The target is the plasmid stabilization protein ParE from Alphaproteobacteria.

Target sequence: MTWRLTKAANADLVRILRESKKLFGAVRAAAYGREFRAAFDFLAEHPRAARERRDLSPPVRLHPVRSHVIVYVVDESDDVAVVRIRHAREDWIVNPV

Starting minibinder sequence: MDELLEELKRMFERVEKGKVSSPELERFLERLEKILEKAPDDDEYFSREFLQVLFEIFEKMAA

Co-folded model of the target and the binder:
């Protein structure tokens, strides 16, 4: 099983790492990138580790990484599709994607 | 997609050679972000190679 990111999720990640570098420097931004990579790899191994939030529209699964949340779905091949990466304190409950 | 990956690889090569300042990288990443945001939000996905190169740029800037 593998993971992949939509264009929107890639844009989210670029913004997150760029802002992290701007605020905290390159060393901390690189560490954050490593944590995202580890989280993607973990989800590929355990795609259903997070329960599906059917109370959200559309239904998605949520996996936290520090102050952010990976918003993903599992496709019919058990592959992980990351659709957004949202800040944990944003209104992702209203617009998860 | 192949074009964005090639641009990212070229940026990495310049970073590896020490030819890129932090402000220059910031402007490049802002442009990349906007290109990705303006593309239709369909289910088109980027390869893991794209993200691997992105992560390596940040690693090299940290070194």
């Amino acid at each position: 099983m593998t993971w992949r990111l939509t264009k929107a999720a890639n844009a989210d990640l670029v913004r997150i790492l760029r802002e992290s570098k701007k605020l905290f420097g390159a060393v901390r931004a690189a560490a954050y990138g490593r944590e995202f990579r580890a989280a993607f790899d973990f989800l590929a191994e355990h795609p259903r580790a997070a329960r599906e939030r059917r109370d959200l529209s559309p239904p998605v699964r949520l996996h936290p990484v520090r102050s952010h949340v990976i918003v993903y779905v599992v496709d019919e091949s058990d592959d992980v599709a990351v659709v957004r990466i949202r800040h944990a304190r944003e209104d992702w409950i209203v617009n998860p994607v | 997609m192949d074009e964005l990956l090639e641009e990212l690889k070229r940026m990495f090569e310049r970073v590896e050679k020490g030819k890129v300042s932090s402000p220059e990288l910031e402007r490049f990443l802002e442009r990349l972000e906007k290109i990705l945001e303006k593309a239709p939000d369909d289910d088109e996905y980027f390869s893991r190679e794209f993200l691997q190169v992105l992560f390596e740029i940040f690693e090299k800037m940290a070194a």

Every structure and outcome here is a computational prediction, untested in the lab.

## Mutant 1: positions 33, 44 and 51

The binder takes E to D at position 33, E to Y at position 44 and L to F at position 51, for a large predicted loss. The shorter D33 keeps a salt bridge to the target's R18 but loses R15. In the binder's loop, Y44 gives up the salt bridge and backbone hydrogen bond to target K7. F51 still rests against the target's W3, L5 and L13 and adds N10, though its bulk may be unwelcome.

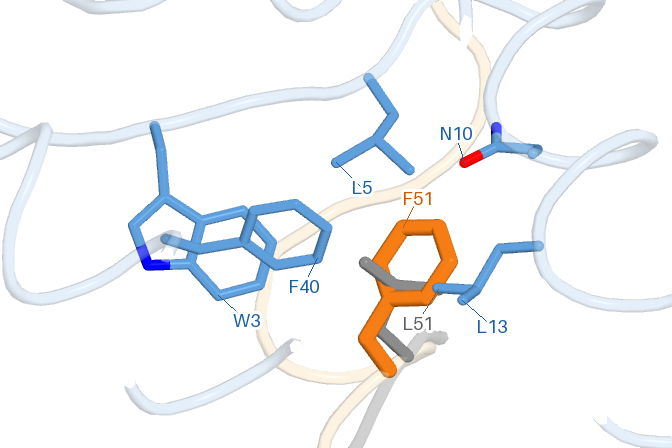
L to F at position 51, with the old side chain gray, the new one orange, and target W3, L5, N10, L13 and F40 blue. Only one of the repeated predictions is pictured each time, with dashes for its possible hydrogen bonds; some don't hold up in repeat predictions, and the text doesn't count them.

## Mutant 2: position 33

On its own, E to Q at position 33 is expected to make little difference. Glutamine trades salt bridges with target R15 and R18 for a hydrogen bond to R18, and lies against V14 and R15. A charge here seems dispensable. The starting design remains the running best.

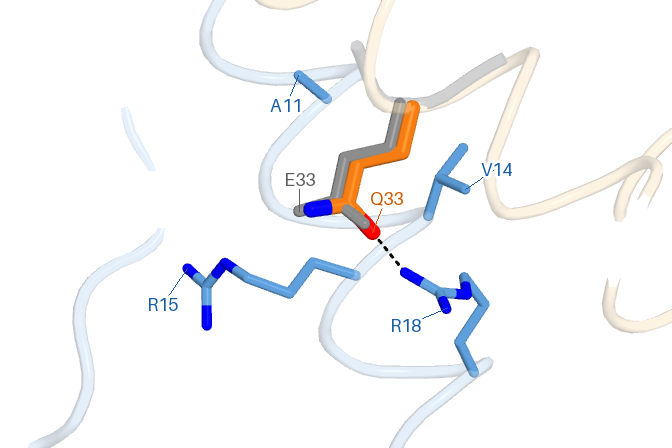
E to Q at position 33, beside target A11, V14, R15 and R18.

## Mutant 3: positions 45, 48 and 61

Combining Y to I at position 45, R to Y at position 48 and M to W at position 61 is expected to hurt. The binder's Y45 covers target R4, L5, T6 and A81, whereas I45 finds no stable contact. Y48 still meets target W3, and W61 settles against target K21 and A26, but that apparently cannot offset the lost packing.

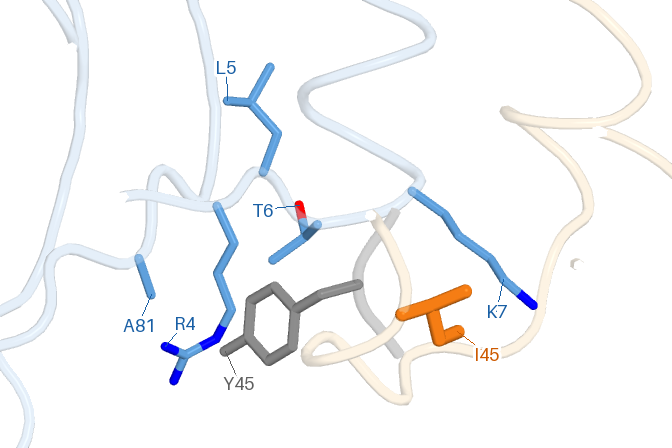
Y to I at position 45, with target R4, L5, T6, K7 and A81.

## Mutant 4: positions 32, 36 and 48

L to Y at position 32, L to M at position 36 and R to Q at position 48 give a predicted loss. Y32 adds a hydrogen bond to target N10, M36 reaches target K7, and Q48 stays on target W3. The cost may lie elsewhere on the binder's second helix, which loses packing against target K21 and R18 and a salt bridge to R15.

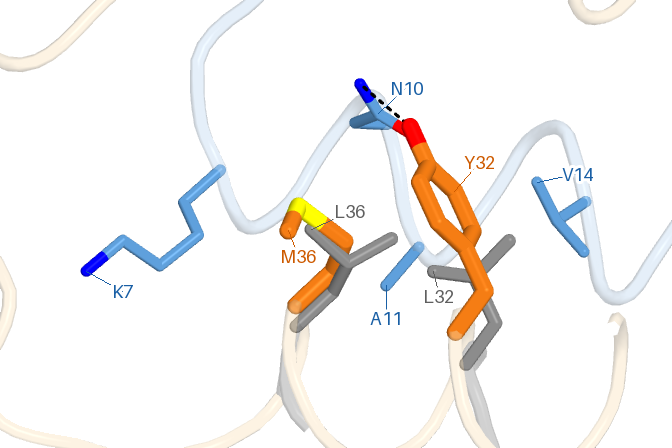
L to M at position 36 and L to Y at position 32, near target K7, N10, A11 and V14.

## Mutant 5: positions 1, 33 and 46

M to D at position 1, E to Q at position 33 and F to I at position 46 bring a predicted gain, and all three enter the running best. D1 has no consistent partner here, and Q33 behaves as before. Like the phenylalanine it replaces, I46 makes a backbone hydrogen bond to target L5 and sits against K7 and N10. Since Q33 alone is neutral, the other mutations probably contribute, but the contacts do not show how.

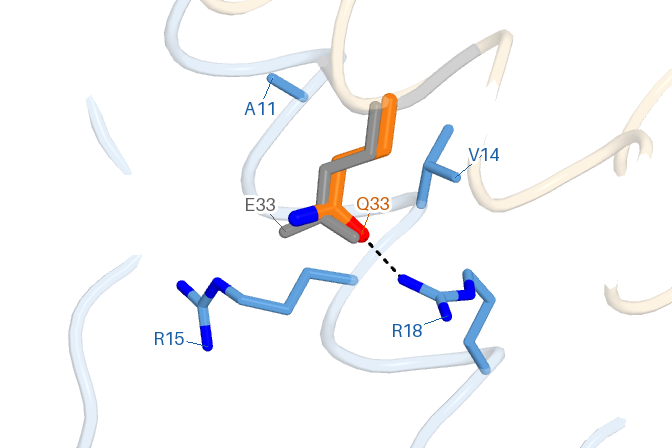
E to Q at position 33, among target A11, V14, R15 and R18.

## Mutant 6: positions 29, 44 and 62

Next come L to N at position 29, E to K at position 44 and A to R at position 62, which are expected to hurt badly. The binder can no longer be placed reliably, so only the old contacts offer clues: L29 leans on target R18, E44 pairs with target K7, and A62 fits against target A26 and V27. Reversing the charge beside K7 plausibly causes repulsion, while the other mutations put polar groups at packing sites.

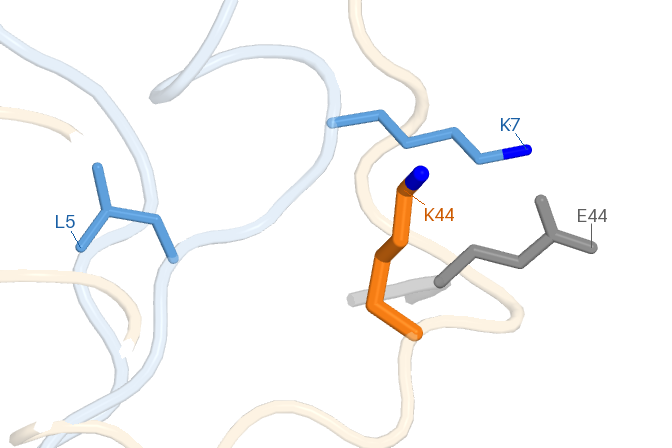
E to K at position 44, with the mutant laid onto the earlier design's pose beside target L5 and K7.

## Mutant 7: positions 43, 45 and 59

D to N at position 43, Y to L at position 45 and E to D at position 59 are expected to help, and this mutant becomes the running best. L45 covers the same patch as tyrosine and adds a backbone hydrogen bond to target R4. N43 only grazes target T6, and D59 preserves the salt bridge to target R34. The binder's unchanged D42 now bonds backbone to backbone with target K7 and A8, suggesting that the whole loop sits better.

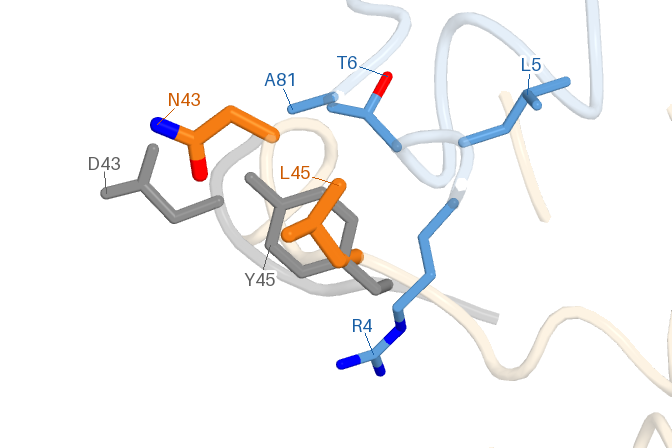
Y to L at position 45 and D to N at position 43, with target R4, L5, T6 and A81.

## Mutant 8: position 39

Changing A to Q at position 39 produces a predicted loss. Where alanine hardly reaches target K7, glutamine lies against it and forms a hydrogen bond. However, the binder's D42 loses its backbone bonds to target K7 and A8. The new contact appears to displace a more valuable loop arrangement.

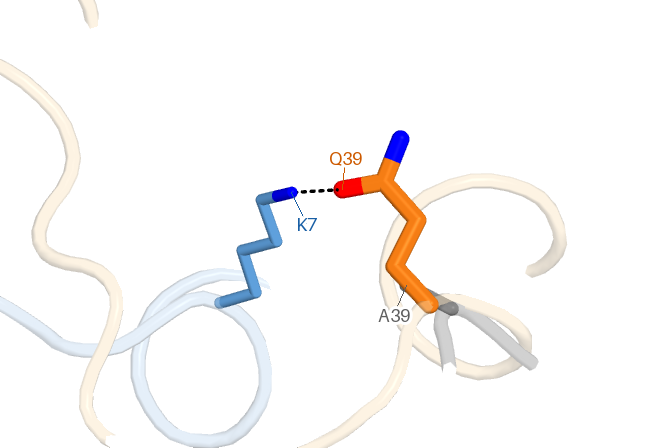
A to Q at position 39, next to target K7.

## Mutant 9: position 51

L to A at position 51 is expected to help, and joins the running best. Leucine touches the target's W3, L5, L13 and F40, while alanine keeps only W3. Its neighbors on the binder's third helix pick up contacts: Q52 with target W3, and L54 with target L13 and V14. The smaller side chain may let this helix settle more comfortably, even though the loop loses backbone hydrogen bonds to target R4.

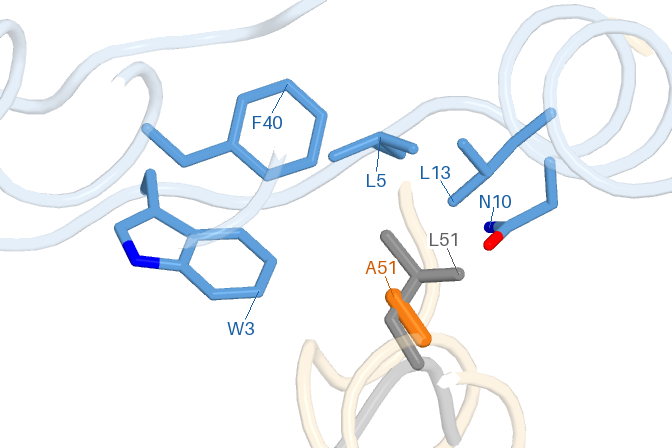
L to A at position 51, with target W3, L5, N10, L13 and F40.

## Mutant 10: position 45

With L to V at position 45, the prediction is essentially unchanged. Valine covers target R4, L5, T6 and A81 as leucine does, so a smaller hydrophobic residue can apparently serve, although binder E44 loses its salt bridge to target K7. The running best keeps leucine.

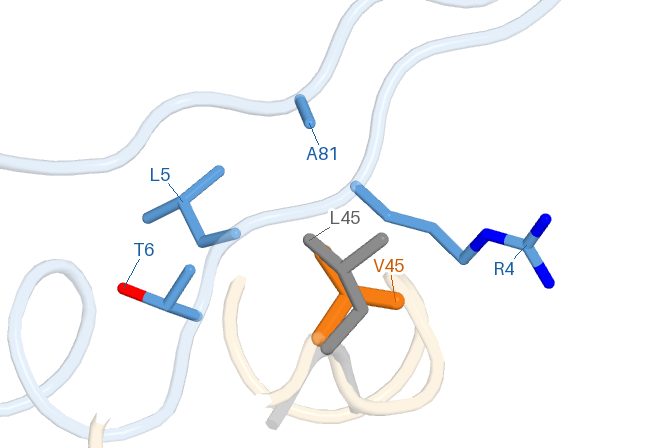
L to V at position 45, beside target R4, L5, T6 and A81.

## Mutant 11: positions 36, 42 and 48

L to W at position 36, D to Q at position 42 and R to L at position 48 add up to a predicted loss. W36 extends to target V14, and Q42 retains the backbone bonds to target K7 and A8. L48 drops arginine's hydrogen bond to target T2, and packing elsewhere on target L5, N10 and L13 thins out, perhaps because the bulky tryptophan shifts the fit.

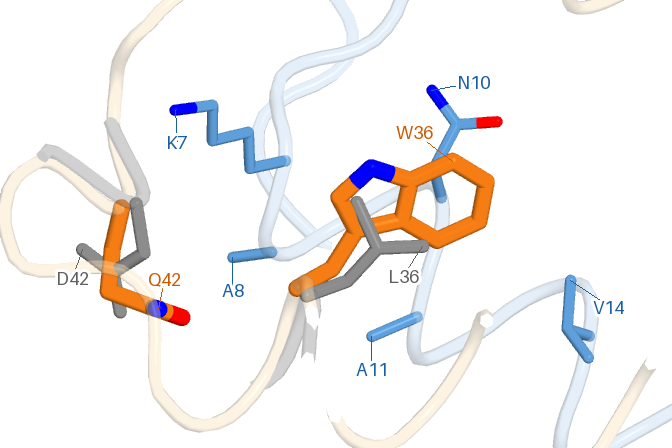
L to W at position 36 and D to Q at position 42, with target K7, A8, N10, A11 and V14.

## Mutant 12: positions 36, 45 and 48

This mutant carries L to E at position 36, L to E at position 45 and R to N at position 48, and is expected to hurt. E36 keeps target A11 but loses K7 and N10, and E45 only skims target R4, L5, T6 and A81. N48 moves its hydrogen bond from target T2 to the W3 backbone. Glutamate seems a poor substitute for leucine's nonpolar surface, even near positive charges.

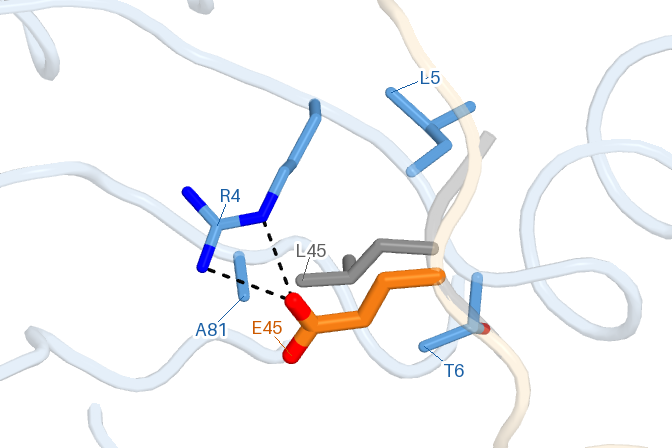
L to E at position 45, near target R4, L5, T6 and A81.

## Mutant 13: positions 39, 61 and 62

For A to V at position 39, M to R at position 61 and A to E at position 62, the predicted loss is large. V39 engages target K7, while binder D41 stops packing there. E62 leaves the target's nonpolar A26 and V27, and R61 takes its place. Binder S22 also loses its hydrogen bond to target K21. Charged residues at this helix end may push the binder out of position.

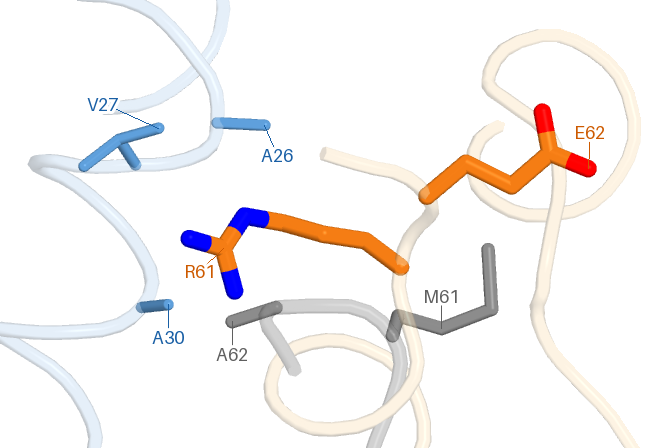
A to E at position 62 and M to R at position 61, with the old binder laid onto the new pose by target A26, V27 and A30.

## Mutant 14: positions 26, 46 and 54

E to P at position 26, I to T at position 46 and L to Y at position 54 are expected to hurt severely. P26 removes a salt bridge to target R18 and may distort its helix. T46 loses the backbone bond to target L5 and the packing against K7. Y54 retains target V14 but not L13 or L17. Any of these could be costly.

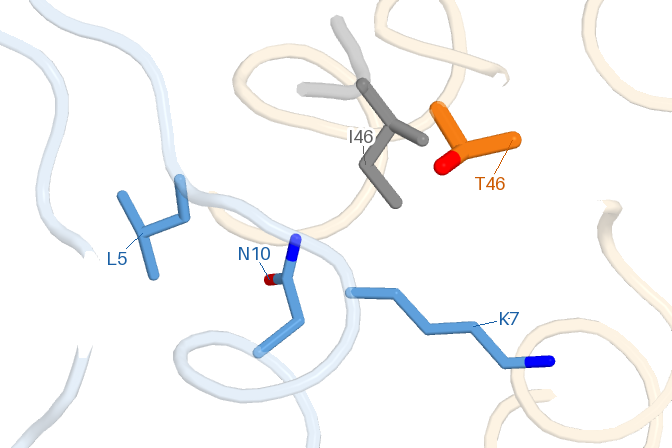
I to T at position 46, with target L5, K7 and N10.

## Mutant 15: positions 36, 42 and 45

Together, L to K at position 36, D to Y at position 42 and L to N at position 45 cause a steep predicted loss. K36 lets go of target K7, and N45 has no lasting contact. Y42 hydrogen bonds to target L5, T6 and N10, but the backbone pairing with K7 and A8 is gone. The loop seems to have rearranged unfavorably.

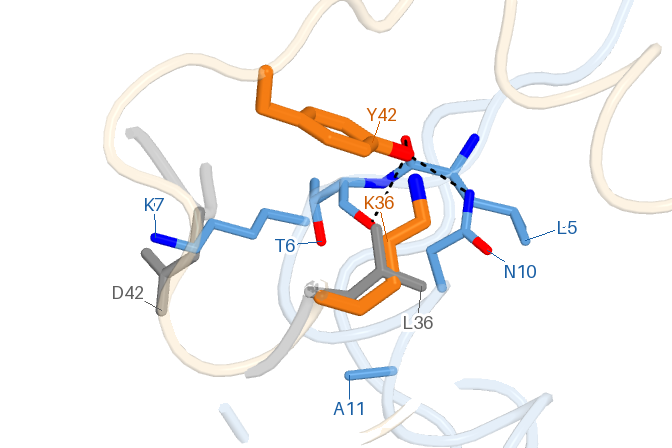
D to Y at position 42 and L to K at position 36, with the old binder laid onto the new pose by target L5, T6, K7, N10 and A11.

## Mutant 16: positions 26, 42 and 48

E to A at position 26, D to P at position 42 and R to P at position 48 are predicted to be roughly neutral, so the running best stands. P42 preserves the backbone bonds to target K7 and A8, and P48 still touches target W3. The salt bridge to target R18 and hydrogen bond to T2 disappear, suggesting that neither is essential.

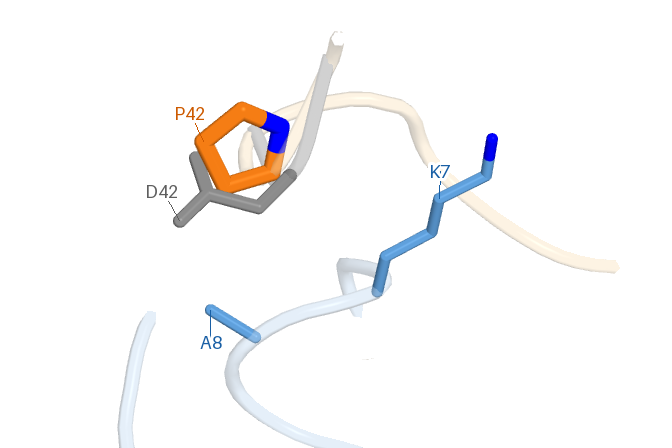
D to P at position 42, beside target K7 and A8.

## Mutant 17: positions 26, 42 and 45

Introducing E to R at position 26, D to L at position 42 and L to E at position 45 is expected to hurt. R26 touches target R18 but cannot form a salt bridge with it. L42 loses the backbone bonds to target K7 and A8, and E45 leaves its patch. Binder E44 turns to target R4 and loses its backbone bond to K7, again pointing to a displaced loop.

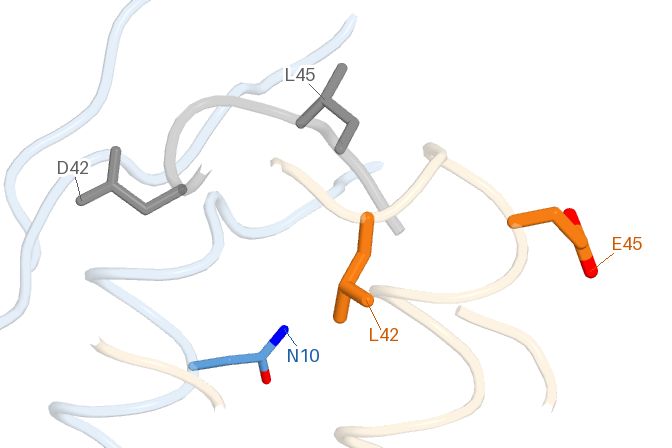
L to E at position 45 and D to L at position 42, with the old binder laid onto the new pose near target N10.

## What ParE wants from a binder

The overall best is mutant 9, a large predicted gain over the start. It carries D1, Q33, N43, L45, I46, A51 and D59.

Final sequence: DDELLEELKRMFERVEKGKVSSPELERFLERLQKILEKAPDDNELISREFAQVLFEIFDKMAA

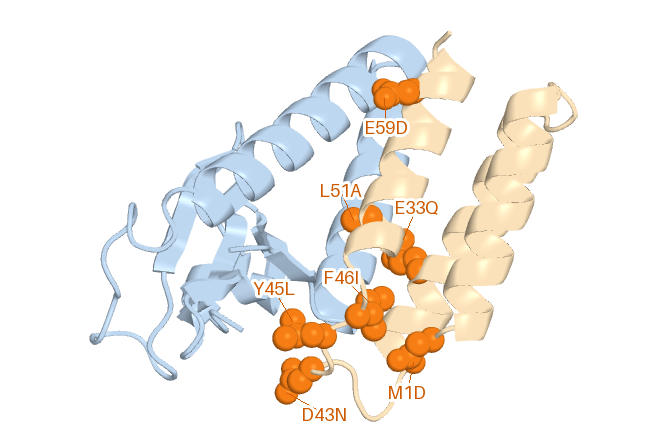
The final complex, with the target pale blue, the binder pale orange and side chains that differ from the start as orange spheres.

The predictions favor a loop that pairs with the target's backbone, through binder positions 42 and 44 around target K7 and A8, and position 46 at target L5. D, Q and P all preserve that pairing at 42, as do F and I at 46. Position 45 suits hydrophobic L or V, though isoleucine loses contact in one combination.

On the helices, the favored binder has a small alanine at 51, leucine at 36, and Q or E at 33 facing the target's arginines. Its L54, F55 and F58 cover the hydrophobic surface around target L13 and L17, although neither phenylalanine is varied. Binder D59 pairs with target R34, and A62 fits against target A26 and V27.

The predictions disfavor glutamine at 39. With less certainty, because these mutations come in groups, they also argue against replacing E44, putting polar residues at 45 or 46, and placing charges at 36 or 62. An added contact is not expected to help if it unseats the loop.